# A minibinder against dTDP-fucosamine acetyltransferase

The target, dTDP-fucosamine acetyltransferase: MTDHEQTVRPARPEDIPGLVASSAGLFAEDAGTRDPSVDVDWPRRHGAESFAAALADPARLVLAVDHGGEVVGHLTGTLTEPSAVRPVKSATLNALYVRPAHRRGRVGGRLVAEFLSWAEARGATQAEVAAYAANPDAIRFYERQGFGAHAVTLRSVLGRKKEVGGETNDETEQAS

The starting binder, 64 residues long: SKEELRKILPILKKELEKNQKFQQKIQKDPKISSKYSKEEKRSMKAIGAALVYLIYLVAEELAQ

Modelled complex:
């Protein structure tokens, strides 16, 4: 019964509150556990405006997972025009989230399939997604959808952290 | 009133559709794109975002 009610569809302006909630879930689960530099409250403060801009932009995709009239997941994607350095059109999967209780019926795979179809229909010849290295389940999920390793992002934490009400010698450490 | 909002909602949706189709033409055709300044393109995007947000607010009010 409940499996028949999950629908992957283009998001609408009326979905904005549900999309904001879904984005908050993503930030809390993904960045909140893996990247302390991310503000996990950002979706609550700025998500409505961000989704409004995305919904108005034909180069951007917003999908909703609809279960019984409630948004229980989302995907966002972006098309990037060719450049002199990279003379191909490409697509980026920016965010994908489904509430844990609704991760069934291969809904994550259906979201990715719709994103890839949308990108191909618009002339993109490649698609990319980034996943945290500390999230091997996401990496395996995307590999099952046809993504392969392309590049890695490496981070070095720099300097000394500044304390409230004090100064540090970060500039001295870097000023050589 | 809600009656006025119900009349305005389809107008907003039609204006959004026009805005999106125009943005799409600019995105697909460099010759069309070159006819507009950077500021004009930015304004078109801002108008679209505002239309989406207004549609959401109107729909939310009608649902109360």
């Amino acid at each position: 019964m409940t499996d028949h009610e999950q629908t992957v569809r283009p998001a609408r302006p009326e979905d904005i509150p549900g999309l904001v909630a879904s984005s908050a879930g993503l930030f809390a689960e993904d960045a909140g556990t893996r990247d302390p530099s991310v503000d996990v409250d950002w979706p609550r403060r700025h998500g409505a405006e961000s989704f409004a801009a995305a919904l108005a932009d034909p180069a951007r995709l917003v999908l909703a997972v609809d279960h019984g009239g409630e948004v229980v997941g989302h995907l966002t994607g972006t098309l990037t025009e060719p450049s002199a350095v990279r003379p191909v059109k490409s697509a980026t999967l920016n965010a994908l989230y489904v509430r844990p209780a609704h991760r069934r019926g291969r809904v994550g795979g259906r979201l990715v399939a719709e994103f890839l179809s949308w990108a191909e229909a618009r002339g993109a010849t490649q698609a990319e997604v980034a996943a945290y290295a500390a999230n091997p389940d996401a990496i395996r999920f995307y590999e099952r959808q046809g993504f392969g390793a392309h590049a890695v992002t490496l981070r070095s934490v720099l300097g000394r952290k500044k304390e409230v009400g004090g100064e540090t010698n970060d500039e001295t450490e870097q000023a050589s | 009133s809600k009656e006025e909002l119900r009349k305005i909602l389809p107008i907003l949706k039609k204006e959004l559709e026009k805005n999106q189709k125009f943005q799409q033409k600019i995105q697909k055709d460099p010759k069309i794109s070159s006819k507009y300044s950077k500021e004009e393109k930015r304004s078109m995007k801002a108008i679209g975002a505002a239309l989406v947000y207004l549609i959401y607010l109107v729909a939310e009010e009608l649902a109360q």

The site is largely nonpolar. Target Pro13, Ile16 and Pro17 lie beside a helix bearing Ala48, Ala52, Ala53, Leu55 and Ala56, with acidic groups at Glu14 and on the Asp57–Pro58 loop. The binder covers this surface with its first and third helices.

All structures here are computed, and the effect of each substitution is inferred from a prediction of the interface, with nothing measured. Each round alters the current lead, the best binder so far.

## Where the two helices meet the target

Round 1 changes Leu16 to Asp and Tyr53 to Gly. The leucine rests on target Ala56, the tyrosine on target Ala48 and Ala52. Predicted affinity decreases sharply, and no reliable binding arrangement emerges. Burying a charge and removing an aromatic ring could each be responsible.

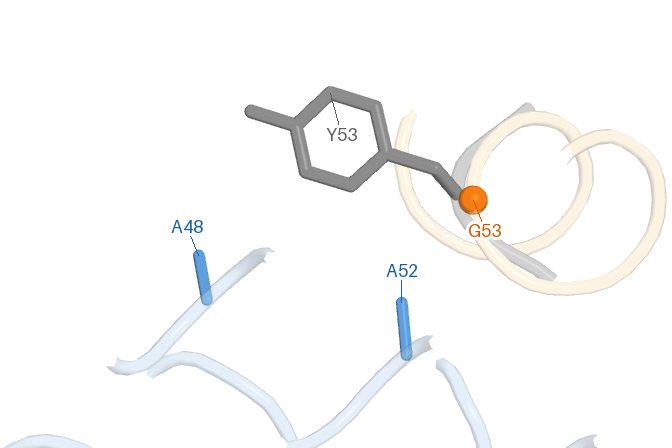
Tyr53 to Gly, overlaid on the lead's pose by target Ala48 and Ala52, with the old side chain gray, the new residue orange and the target blue. Throughout, dashed lines are the polar contacts of just the one model drawn; the discussion ignores those that don't recur across predictions.

Round 2 pairs Gln23 to Tyr with Ala59 to Arg. The glutamine hydrogen-bonds to the backbone of target Ala56 and touches Pro58, while the alanine meets target Glu14. The predicted effect is strongly negative, leaving the binder's placement uncertain. Losing the backbone bond may matter, but the two substitutions cannot be separated.

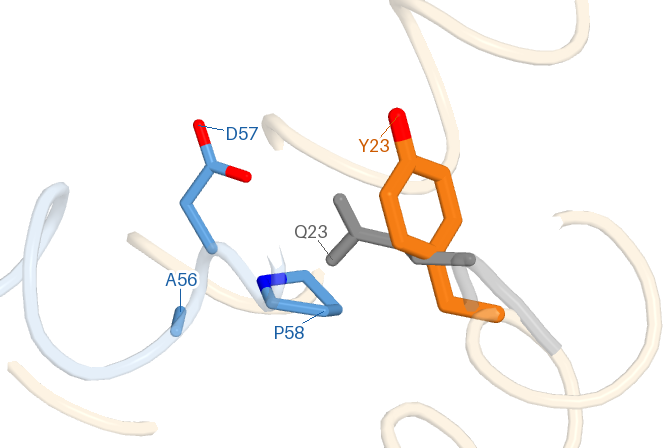
Gln23 to Tyr beside target Ala56, Asp57 and Pro58.

Round 3 takes Ile55, which lies against target Pro13, to Thr. Predicted binding is reduced. Threonine still reaches the proline, and binder Gln27 and Lys45 gain contacts with the target loop, but binder Ala59 leaves target Glu14. A smaller, more polar side chain probably covers the proline ring less well.

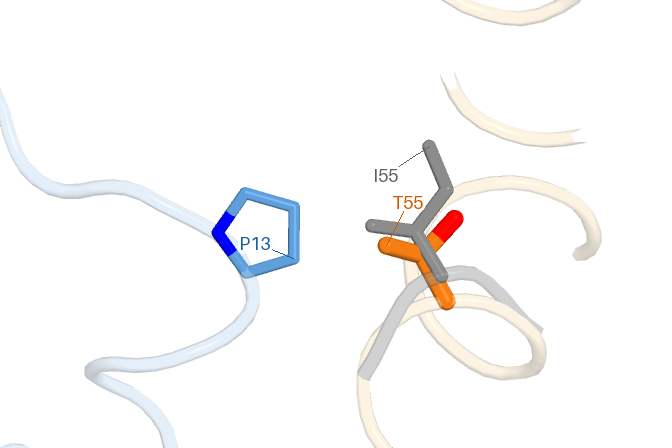
Ile55 to Thr beside target Pro13.

Round 4 combines Gln23 to Arg, at the backbone bond to target Ala56, with Val52 to Leu. The valine sits centrally, among target Pro13, Ala52, Leu55 and Ala56. Predicted affinity falls steeply, and the model cannot place the binder with confidence. Leucine may overfill the space, though arginine could also be at fault.

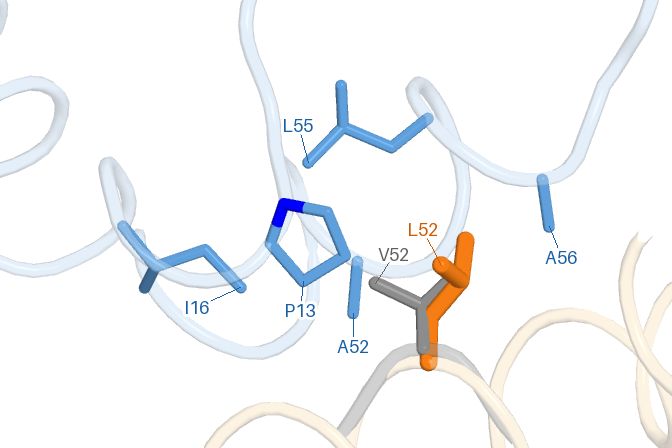
Val52 to Leu, overlaid on the lead's pose among target Pro13, Ile16, Ala52, Leu55 and Ala56.

## Along the third helix

In round 5 the substitution is Gly48 to Trp, at a position that only grazes target Ala56. Predicted binding is greatly reduced, with no dependable pose. The helices probably approach too closely here to admit an indole ring.

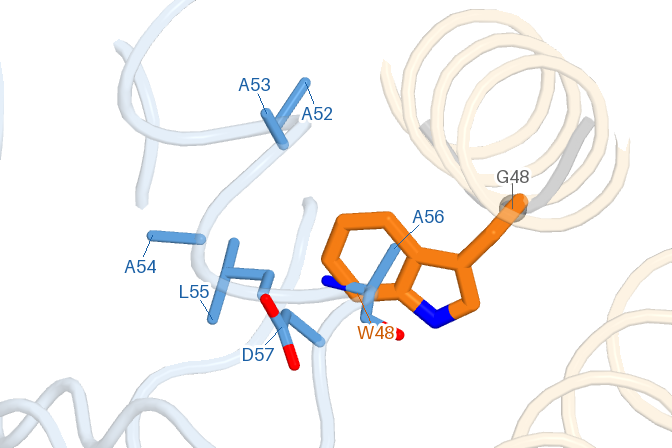
Gly48 to Trp, overlaid on the lead's pose beside target Ala52 through Asp57.

Round 6 changes Ala49 to Ile and Ala59 to Glu. These alanines touch target Ala53 and Glu14, respectively. Predicted affinity decreases. Isoleucine keeps the same partner, while the new glutamate lies near the like charge of target Glu14. Repulsion, added bulk or both may explain the loss.

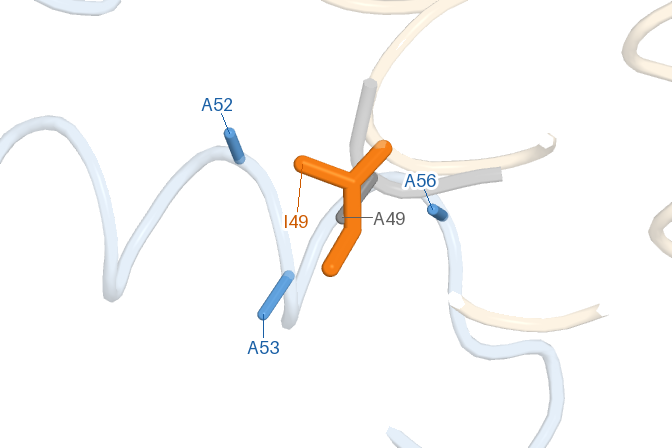
Ala49 to Ile facing target Ala52, Ala53 and Ala56.

Round 7 brings Val52 to Tyr, in the central cluster around target Pro13 and Leu55, and Ala59 to Asn, next to target Glu14. The predicted effect is large and negative. No convincing complex forms, plausibly because the ring cannot fit where valine does, although asparagine's share is unknown.

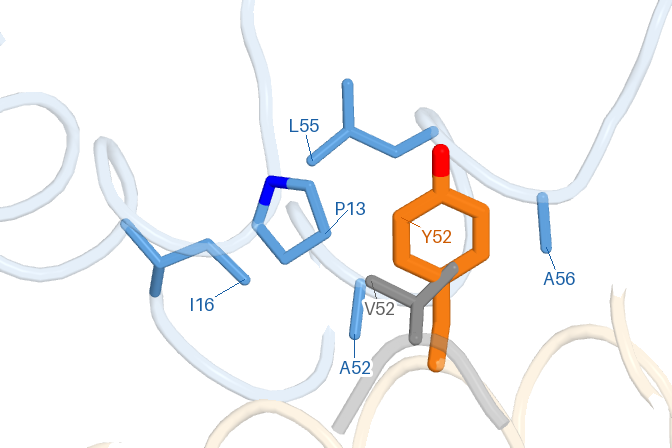
Val52 to Tyr among target Pro13, Ile16, Ala52, Leu55 and Ala56.

Round 8 converts Glu60, in light contact with target Pro17, to Pro. Predicted binding is reduced. The new residue makes no lasting target contact and, lacking an amide hydrogen, may disturb the end of its helix.

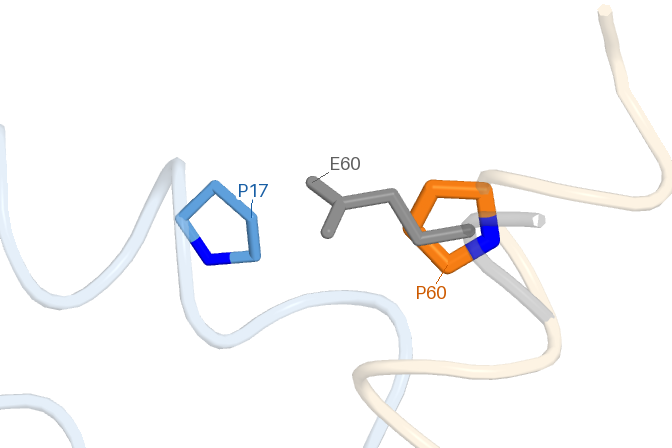
Glu60 to Pro near target Pro17.

Round 9 changes Val52 to Ala and Tyr56 to Ala. The valine occupies the central cluster, and the tyrosine spans target Pro13, Ile16 and Pro17. Predicted affinity drops markedly, and the pose becomes unreliable. Together the substitutions probably remove too much nonpolar surface.

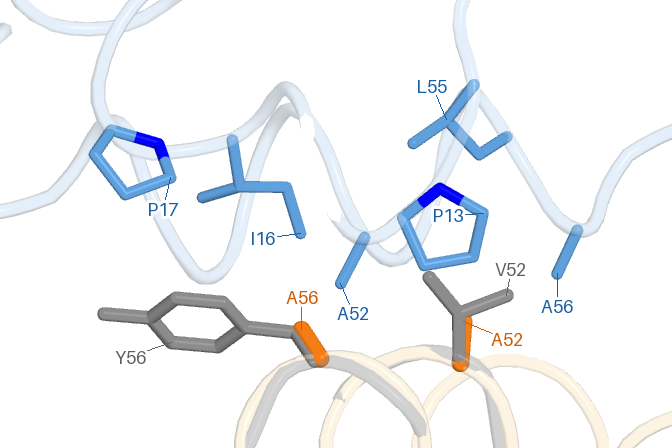
Val52 to Ala and Tyr56 to Ala, overlaid on the lead's pose by target Pro13, Ile16, Pro17, Ala52, Leu55 and Ala56.

## The target loop and the central cluster

Round 10 couples Gln27 to Met with Ala59 to Ser. The glutamine hydrogen-bonds to target Asp57, and the alanine touches target Glu14. Predicted binding is essentially unchanged, so neither is kept. Methionine lies on target Pro58 and Ala59, serine hydrogen-bonds to target Glu14, and binder Lys45 gains a salt bridge to target Asp57. These gains may simply offset the lost bond.

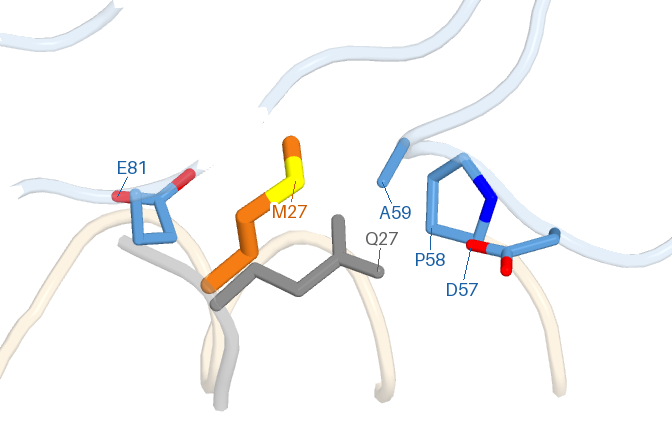
Gln27 to Met near target Asp57, Pro58, Ala59 and Glu81.

Round 11 changes Asn19 to Ile and Gly48 to Pro, both at positions that brush target Ala56. The predicted effect is negative. Isoleucine finds no steady partner, while proline presses on that alanine. Binder Glu60 settles against target Pro17, and binder Ala59 loses target Glu14. Helix strain from proline is a possible cause, though it is not tested alone.

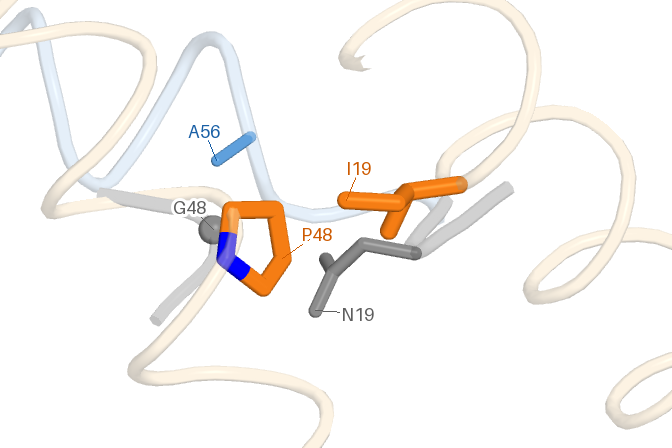
Gly48 to Pro and Asn19 to Ile around target Ala56.

Round 12 joins Leu16 to Met with Val52 to Ala. The leucine touches target Ala56, and the valine target Pro13, Ala52, Leu55 and Ala56. Predicted affinity increases, and this variant replaces the starting design as the current lead.

Methionine reaches target Pro13 and Leu55, while the new alanine retains target Pro13 and Ala52. Binder Gln27 bonds to the backbone of target Pro58 and binder Lys45 forms a salt bridge with target Asp57, although binder Ala59 leaves target Glu14. The longer side chain may use room vacated by the shorter one, but neither earns the credit alone. The contrast with round 9 suggests that alanine is acceptable here when larger neighbours supply the packing.

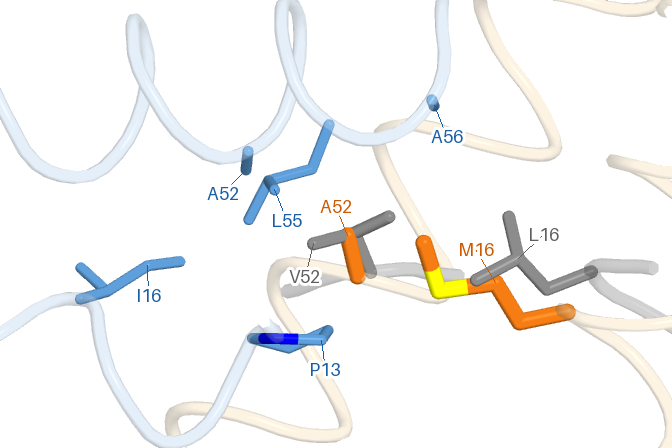
Val52 to Ala and Leu16 to Met among target Pro13, Ile16, Ala52, Leu55 and Ala56.

## The nonpolar face and its surroundings

Round 13 takes the new lead's Glu61, which has no stable target contact, to Ala. The predicted effect is neutral, and the lead stands. Alanine likewise has no partner, and a contact gained between binder Ile55 and target Glu14 brings no evident benefit.

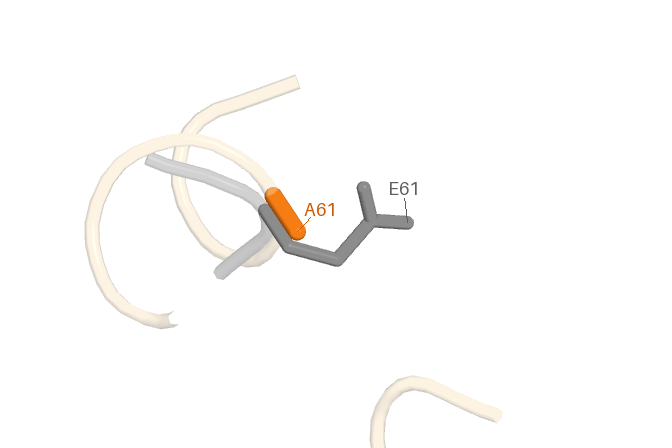
Glu61 to Ala, with no target residue close enough to draw.

Round 14 changes Met16, lying against target Pro13 and Leu55, to Phe. Predicted binding is improved, and the substitution is carried forward. The ring keeps both partners and adds target Ala56. Binder Lys13 and Ile55 also gain packing against target Glu14, as does binder Lys45 against target Pro58. A broad, rigid ring probably covers this nonpolar patch more fully than a flexible chain.

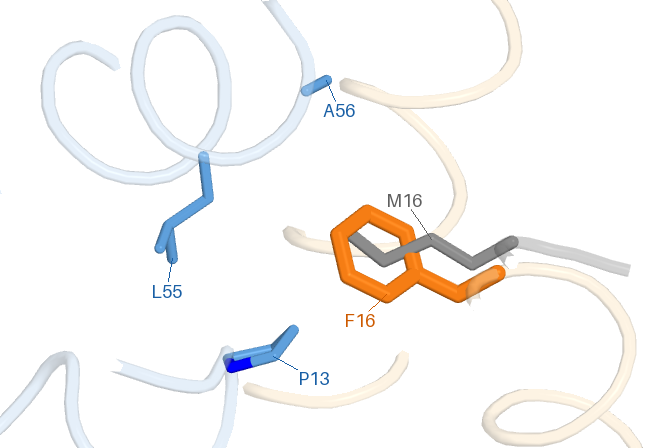
Met16 to Phe beside target Pro13, Leu55 and Ala56.

Round 15 converts Lys13, which lies along target Glu14 and forms a salt bridge with it, to Arg. Predicted affinity stays about level, and lysine remains. Arginine keeps the bridge without the packing, suggesting that either positive group serves.

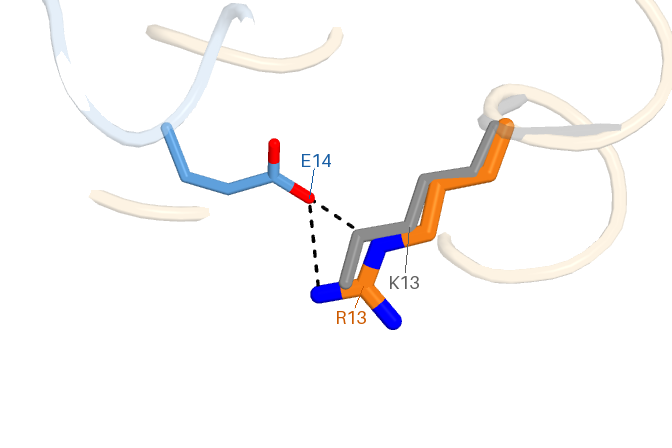
Lys13 to Arg beside target Glu14.

In round 16, Ser37 to Thr alters a binder loop residue with no persistent target contact. Predicted binding is much the same, and the substitution is not retained. Threonine also stays off the target, which probably explains the indifference.

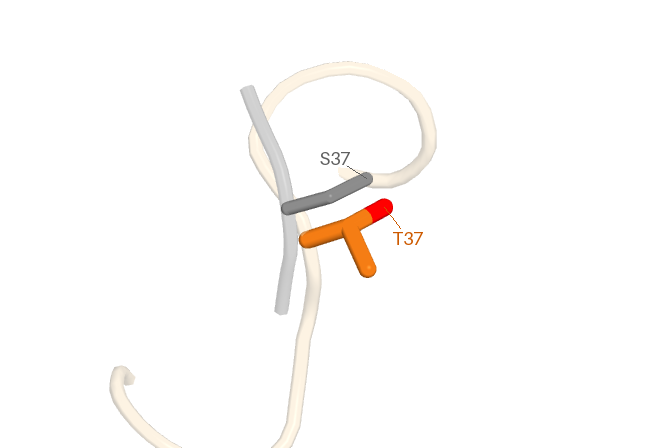
Ser37 to Thr, with no target residue near enough to show.

Round 17 changes Ala49 to Leu, where the current lead skims target Ala52, Ala53 and Ala56. Predicted affinity decreases. Leucine rests on target Ala53, but binder Lys45 loses its contact with target Pro58. Extra bulk may push the helices apart, a reading that also fits the isoleucine of round 6.

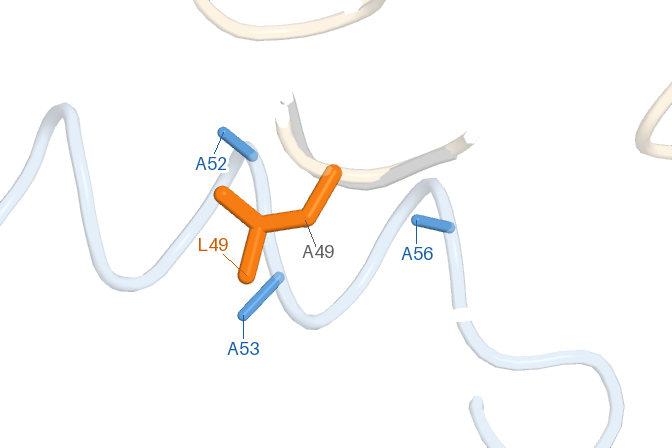
Ala49 to Leu facing target Ala52, Ala53 and Ala56.

## The interface as a whole

The best design comes from round 14 and differs from the start by Leu16 to Phe and Val52 to Ala: SKEELRKILPILKKEFEKNQKFQQKIQKDPKISSKYSKEEKRSMKAIGAALAYLIYLVAEELAQ

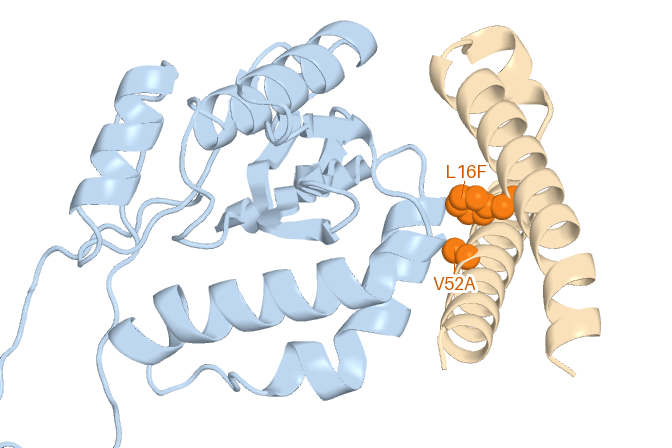
The whole complex, with the target pale blue, the binder pale orange and the side chains that differ from the start as orange spheres.

The predictions favor large nonpolar side chains around a close-fitting strip of small ones. In the best design, binder Phe16 covers target Pro13, Leu55 and Ala56, and binder Ile55 also covers target Pro13. Binder Tyr53 lies on target Ala48, Glu49 and Ala52, and binder Tyr56 on target Ile16, Pro17 and Ala48, though neither tyrosine is tested alone. Binder Gly48, Ala49 and Ala52 form the strip, with the alanine at 52 favored in company with Met or Phe at 16.

At the rim, the favored design pairs binder Lys13 (Arg does about as well) with target Glu14, and binder Lys45 with target Asp57. Binder Gln23 and Gln27 hydrogen-bond to the target backbone at Ala56 and Pro58.

The predictions disfavor bulk at binder positions 48 and 49, threonine at 55 and proline in the third helix. Less certainly, because the evidence comes from paired substitutions, they also disfavor enlarging binder residue 52, replacing Gln23, stripping the tyrosine rings, or placing a negative charge on the nonpolar patch or beside target Glu14.